The DUF458 domain-containing protein from bacteria poses a problem of mixed chemistry. Its binding site is mostly β-sheet, where glycines, small aliphatic residues and tyrosines lie beside histidines and charged groups. A binder has to cover the nonpolar surface without leaving the polar groups short of partners.

Target sequence: MFISPTYGPLKIEQVIQRICTFMAKEGMYRIIIGTDSQPLSEGTLFVSAIVVHRIGRGGIYFYRKTYEQRPYSVKERILTETSMSLTLASEVLHLLSQDVVLFEHYRQLLEIHLDVGEKGLTREILNMVVGMVKGSGYIAHIKPEAFAASCVADKHTKSG

Starting design, a helical minibinder of 63 residues: MTREEAIEIVVEASGVNPDHEEEAREIAREFFKDVDFEEESILSLFRRVFPKIEKRLEKLFRR

The two are predicted to dock like this:
Amino acid sequence: MFISPTYGPLKIEQVIQRICTFMAKEGMYRIIIGTDSQPLSEGTLFVSAIVVHRIGRGGIYFYRKTYEQRPYSVKERILTETSMSLTLASEVLHLLSQDVVLFEHYRQLLEIHLDVGEKGLTREILNMVVGMVKGSGYIAHIKPEAFAASCVADKHTKSG
Amino acid sequence: MTREEAIEIVVEASGVNPDHEEEAREIAREFFKDVDFEEESILSLFRRVFPKIEKRLEKLFRR
Repeated sequence: MFISPTYGPLKIEQVIQRICTFMAKEGMYRIIIGTDSQPLSEGTLFVSAIVVHRIGRGGIYFYRKTYEQRPYSVKERILTETSMSLTLASEVLHLLSQDVVLFEHYRQLLEIHLDVGEKGLTREILNMVVGMVKGSGYIAHIKPEAFAASCVADKHTKSG
Repeated sequence: MTREEAIEIVVEASGVNPDHEEEAREIAREFFKDVDFEEESILSLFRRVFPKIEKRLEKLFRR
């Protein structure tokens, strides 16, 4: 179940219907999908978000909370966040898209966001999760920007 | 994402009555006042900041 600020709880099909209605107007759109997490005293909270931004003209968003009744290590959290984001992105694209052309169109608008600066991750783990996102065919957006530059440089060095 | 984009997103997505949109923008702007949009991920904002704005706007302008 997703939560919309305006509409309350929604199933994914209802989320997709509202996204379609929002994107029916003329404009340039960006679809942002990502999952963040935080430790709790009695477990771990994961929050996945779907944001559809109409560039220059606002947007809509939906989020889903997932509670796990155990702690996650730093590595486990980023791997789980990445996996959840990829699964969600695939689901959203398949539900939005009636054919391969439309699928590729929306895939080019979709960014997977990774927040890596506050989790104490090694550079090797960062490169692995960025590679997972890009290897799945999505644009990866990394914060902080300093880490984004580092990950790009490593990919150029290795892909030569 | 820019500060102005985030303000427009949260106000539109919160369903604020059109008569109060500018006041809602001013309220959202205050919550984003100290946010560094070059360092903050949008995911962090959705976890930390957007819910506070949503709650304030719901109390004031949506019923």

All structures and binding effects described here are computed, and none has been measured.

Initially, the binder's first helix lies against target His53, Gly58, Gly59 and Tyr61, while its third runs from target His113 past Asp36 to Tyr61 and Pro5. Each variant carries substitutions in the current lead, the best binder design so far.

## Variant 1: Glu8, Phe37 and Phe50

When proline in place of Glu8 and tyrosines in place of Phe37 and Phe50 are introduced, predicted binding is greatly weakened. Of the original residues, only Phe50 makes substantial contact, against target Tyr61, and the variant cannot be placed reliably. Proline may disrupt the first helix, but its effect is not isolated.

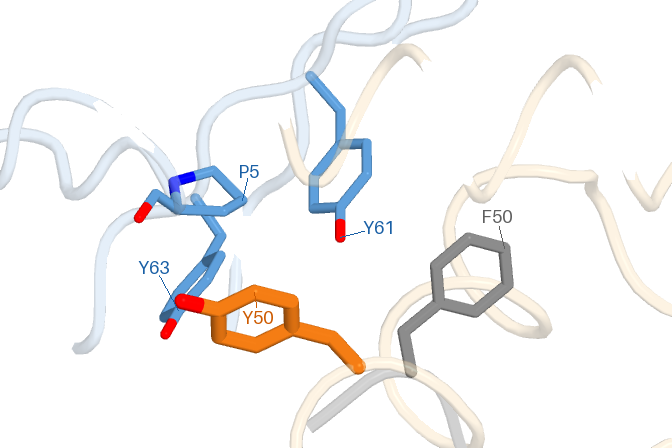
Tyrosine in place of Phe50, overlaid on the earlier pose near target Pro5, Tyr61 and Tyr63, with the old side chain gray, the new orange and the target's residues blue. Throughout, dashed lines are the polar contacts of just the one model drawn; the text goes by what most predictions agree on, which may be fewer bonds.

## Variant 2: Arg25

Glutamine in place of Arg25 is expected to leave the complex about as stable as before. Neither side chain engages the target from this position in the second helix. The starting design remains the current lead.

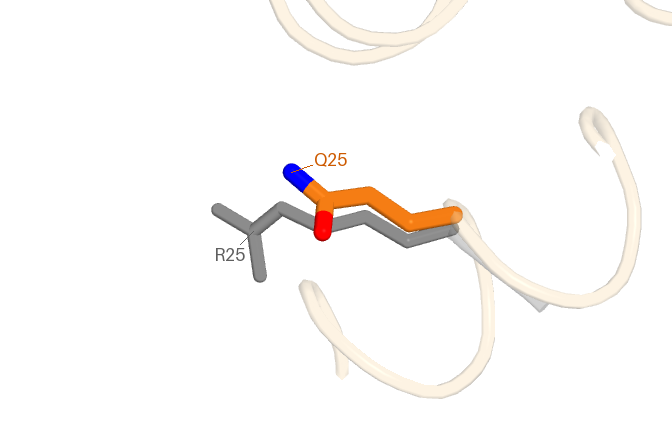
Glutamine in place of Arg25, with no target residue close enough to draw.

## Variant 3: Glu39

There is reason to expect that methionine in place of Glu39 makes binding weaker. The loop glutamate only grazes target Lys143 and Pro144. Methionine settles against Pro144, but the backbone of binder Glu38 loses its hydrogen bond to target Lys143. That bond also disappears harmlessly in variant 2, so the contacts leave the decline unexplained.

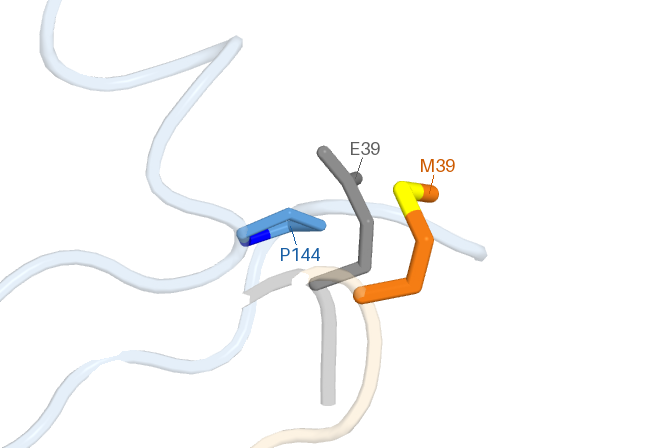
Methionine in place of Glu39, beside target Pro144.

## Variant 4: Glu40 and Ile42

Aspartate in place of Glu40, with leucine in place of Ile42, sharply weakens predicted affinity. Glu40, in the loop, brushes target Lys143, while Ile42, in the third helix, rests on target His113. No dependable bound arrangement survives. The β-branched shape of isoleucine may matter, though either substitution could be responsible.

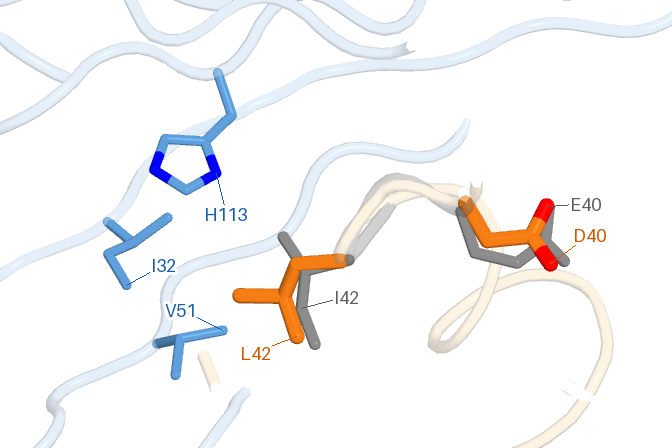
Leucine in place of Ile42 and aspartate in place of Glu40, with target Ile32, Val51 and His113.

## Variant 5: Glu5 and Ile42

The variant with methionine in place of Glu5 and valine in place of Ile42 is modelled as a far weaker binder than the current lead. The original residues meet target His53 and His113, respectively, and the new contacts are uncertain. Losing a polar group beside one histidine or a methyl group beside the other could be costly.

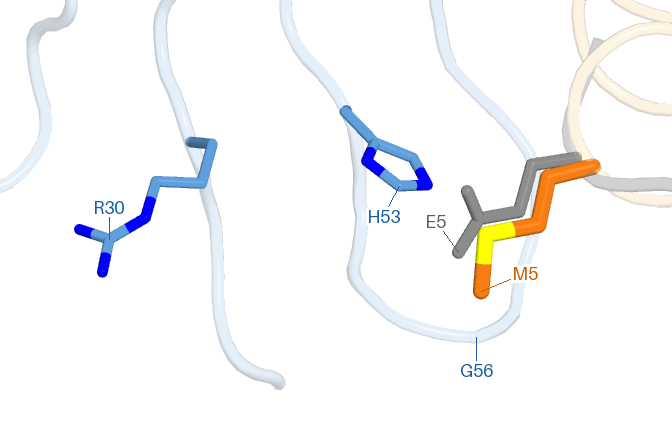
Methionine in place of Glu5, near target Arg30, His53 and Gly56.

## Variant 6: Ile9, Ser14 and Glu54

With leucine in place of Ile9, alanine in place of Ser14 and lysine in place of Glu54, computed affinity is much lower. Binder Ser14 is peripheral, but Ile9 covers target His53, Gly58, Gly59 and Tyr61, and binder Glu54 hydrogen-bonds to that tyrosine. Altered shape or reversed charge might explain why no convincing complex emerges.

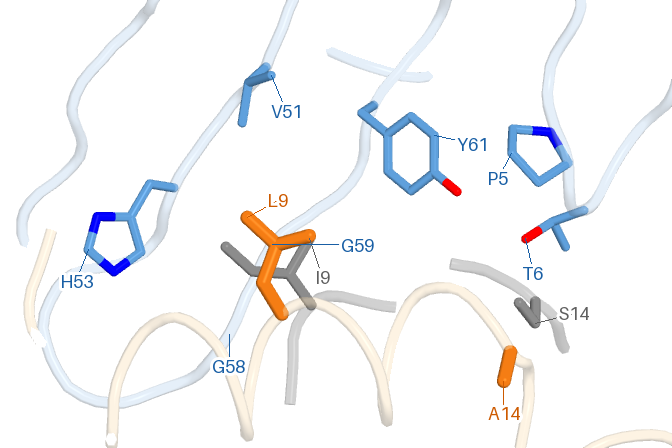
Leucine in place of Ile9 and alanine in place of Ser14, with target residues including Thr6, His53, Gly59 and Tyr61.

## Variant 7: Phe37

When valine in place of Phe37 is introduced alone, predicted binding is severely weakened. This loop phenylalanine scarcely reaches target Lys143, so direct contact does not explain why the variant lacks a well-defined position. The ring may instead support the binder's own fold, which could also bear on variant 1.

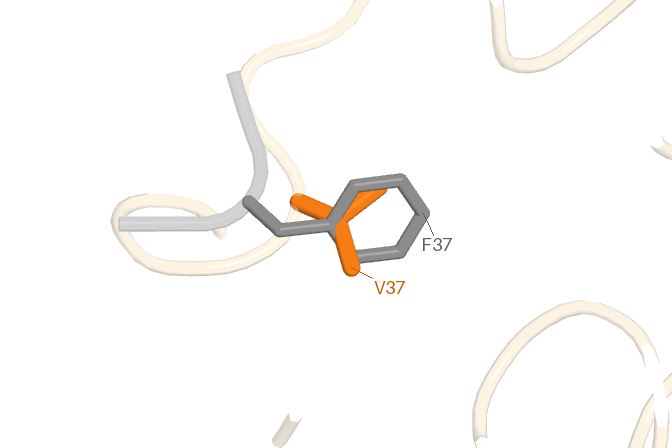
Valine in place of Phe37, overlaid on the earlier pose, with no target residue close enough to draw.

## Variant 8: Ser44

Tryptophan in place of Ser44 is expected to weaken the complex greatly. Serine, on the third helix, sits just within reach of target Asp36 and Asp115, whereas the variant has no reliable placement. A bulky indole probably fits poorly beside these carboxylates.

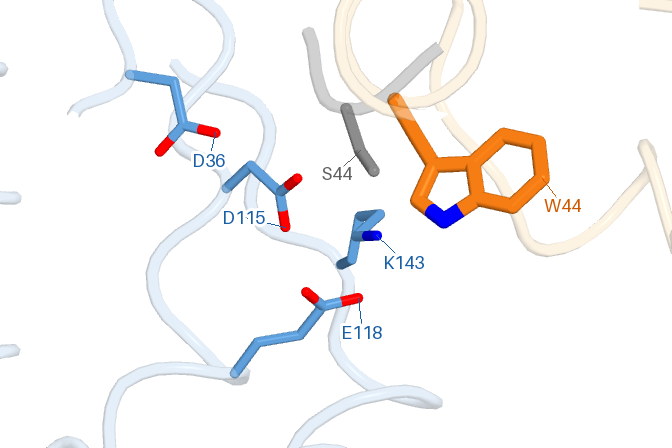
Tryptophan in place of Ser44, near target Asp36, Asp115, Glu118 and Lys143.

## Variant 9: Glu12 and Glu54

There is reason to expect that leucine in place of Glu12, with glycine in place of Glu54, makes binding weaker. Glu12 originally touches target Phe22 and hydrogen-bonds to the backbone of target Gly59. The binder now sits differently, with Leu12 against target Val51, His53, Gly58, Glu145 and Ala148, and Gly54 without a steady partner. The new packing apparently fails to repay the lost hydrogen bonds or glycine's cost to a helix.

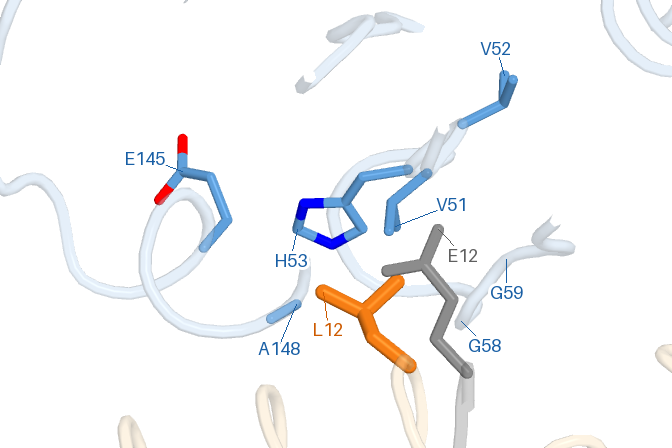
Leucine in place of Glu12, with the old binder overlaid on the new pose near target Val51, His53, Glu145 and Ala148.

## Variant 10: Phe37, Phe46 and Glu54

Combining histidine in place of Phe37, tyrosine in place of Phe46 and serine in place of Glu54 sharply weakens predicted affinity. Phe46 lies on target Val51 and Tyr61, where an added hydroxyl might be hard to bury. The new contacts are uncertain, however, and losing the loop phenylalanine or the glutamate's bond to target Tyr61 could matter as much.

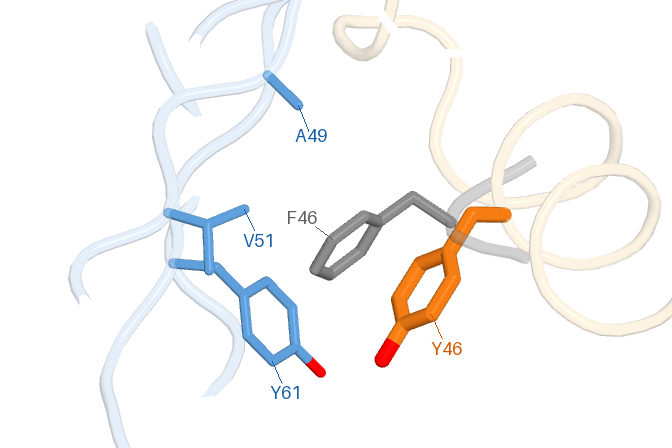
Tyrosine in place of Phe46, overlaid on the earlier pose near target Ala49, Val51 and Tyr61.

## Variant 11: Phe46

The variant with valine in place of Phe46, set against the current lead, is a stronger predicted binder. Where the ring meets target Val51 and Tyr61, valine meets Ala49, Tyr61 and Tyr63. Binder Ile9 trades target Tyr61 for Val51, while binder Glu38 and Ile42 lose their contacts with target Lys143 and His113. A smaller nonpolar group may seat the third helix better on the sheet. This variant becomes the current lead.

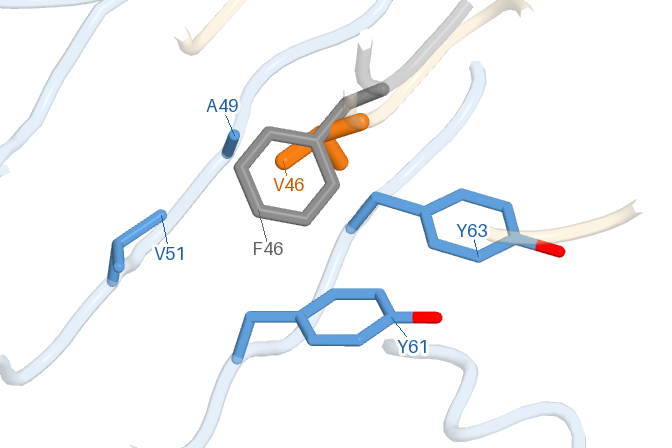
Valine in place of Phe46, among target Ala49, Val51, Tyr61 and Tyr63.

## Variant 12: Glu54

With aspartate in place of Glu54, computed affinity is much lower. Glutamate reaches from the third helix to touch target Pro5 and hydrogen-bond to Tyr61, while the variant yields no trustworthy complex. Aspartate, one methylene shorter, may miss an anchor on which this particular lead depends.

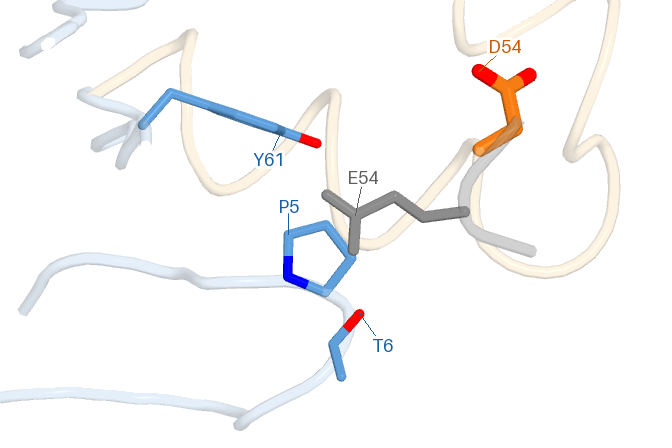
Aspartate in place of Glu54, overlaid on the earlier pose near target Pro5, Thr6 and Tyr61.

## Variant 13: Glu8, Arg47 and Glu58

When glutamine in place of Glu8, leucine in place of Arg47 and lysine in place of Glu58 are introduced, predicted binding improves. Arginine's salt bridge to target Asp36 and hydrogen bond to Gln38 give way to leucine's packing against target Asp36, Val47, Ala49 and Tyr63, a largely nonpolar patch. Binder Lys58 hydrogen-bonds to the backbone of target Pro5, where glutamate has no steady contact, and binder Gln8 stays peripheral.

The binder also shifts. Its Met1 reaches target His53, and its Glu5 hydrogen-bonds to that histidine and the target Gly56 backbone, while its Ile9 and Glu12 lose some packing. No single substitution can be credited, and all three pass into the current lead.

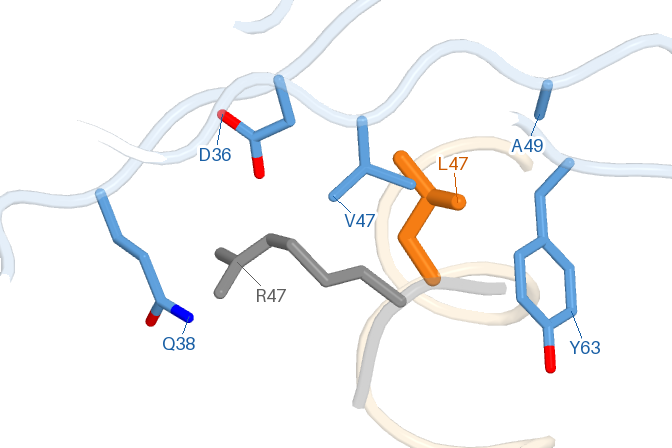
Leucine in place of Arg47, near target Asp36, Gln38, Val47, Ala49 and Tyr63.

## Variant 14: Glu54 in a new setting

Aspartate in place of Glu54 is now expected to leave the strength of the complex essentially unchanged. It loses the hydrogen bond to target Tyr61 and only skims that residue and Pro5, while binder Gln8 gains contact with target Gly58. The contacts acquired in variant 13 plausibly make the old anchor dispensable. The substitution is not kept.

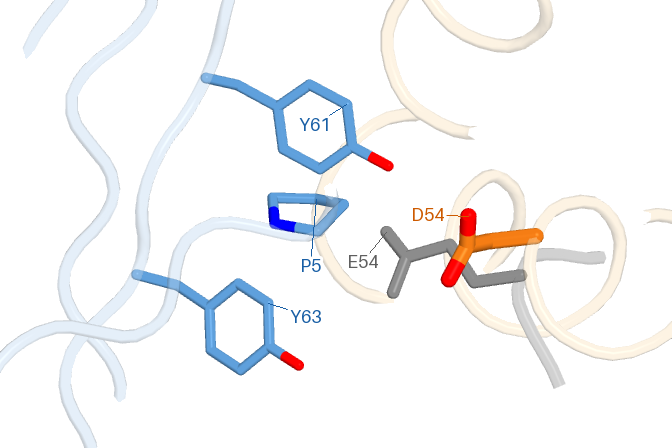
Aspartate in place of Glu54, beside target Pro5, Tyr61 and Tyr63.

## Variant 15: Glu39 and Glu54

Glutamine in place of Glu39, with aspartate in place of Glu54, improves predicted affinity, and both enter the current lead. Asp54 again makes only slight contact, and comparison with variant 14 points to Gln39 as the source of the gain. Yet it merely grazes target Lys143, as glutamate does, so its own contacts offer no explanation. Elsewhere, binder Glu5 gains a hydrogen bond to the backbone of target Arg57.

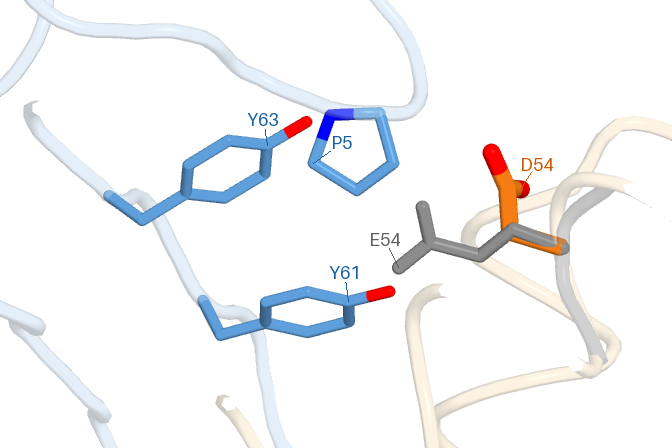
Aspartate in place of Glu54, with target Pro5, Tyr61 and Tyr63.

## Variant 16: Met1, Val10 and Phe50

Glutamate in place of Met1, phenylalanine in place of Val10 and tyrosine in place of Phe50 together weaken predicted affinity greatly. Positions 10 and 50 keep their respective light and firm contacts with target Tyr61, but position 1 releases target His53. Binder Glu5 loses packing against target His53 and Gly56, along with its bond to Arg57. These losses seem to outweigh gains that include a salt bridge from binder Glu12 to target Arg54, although the responsible substitution is not isolated.

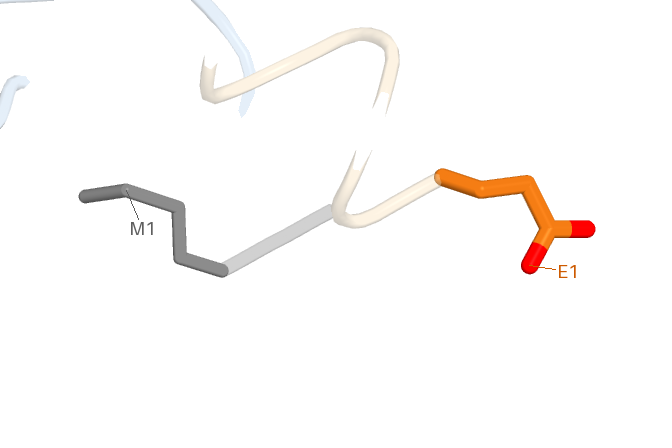
Glutamate in place of Met1, with the old binder overlaid on the new pose and no target residue close enough to draw.

## What the target favors

The best design is variant 15, predicted to bind far better than the start through a confidently modelled interface. It carries Gln8, Gln39, Val46, Leu47, Asp54 and Lys58.

Final sequence: MTREEAIQIVVEASGVNPDHEEEAREIAREFFKDVDFEQESILSLVLRVFPKIDKRLKKLFRR

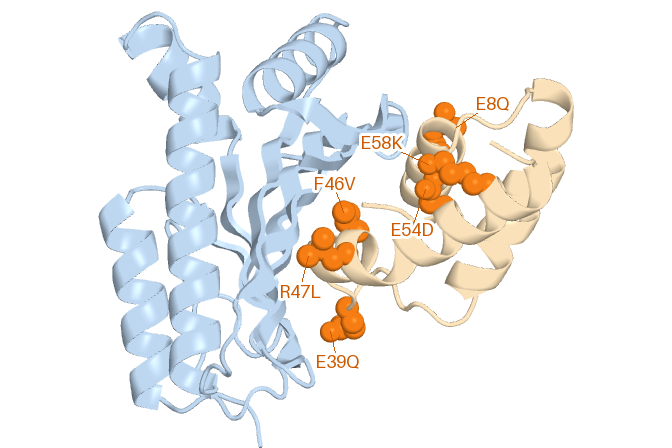
The whole final complex, with the target pale blue, the binder pale orange and side chains that differ from the start as orange spheres.

The predictions favor a nonpolar third-helix face against the sheet. Binder Ile42 and Leu43 meet target His113, a compact residue at binder position 46 covers target Val51 and Tyr61, and binder Leu47 covers target Val47 and Ala49. Binder Ile9, Ala13 and Phe50 also gather around target Tyr61.

Around this core, the favored design pairs polar side chains with polar partners: binder Glu5, alongside Met1, with target His53 and the nearby backbone, Ser41 with target Asp115, Arg48 with target Asp36, and Lys58 with the target Pro5 backbone. Glutamine is preferred at binder position 39, at least alongside Asp54.

The predictions disfavor tryptophan at binder position 44, methionine at 39, replacing Phe37, and shortening Glu54 before other anchors are present. Substitutions at Met1, Glu5, Ile9, Ile42 and Phe50 also warrant caution, though the evidence against them comes only from combinations.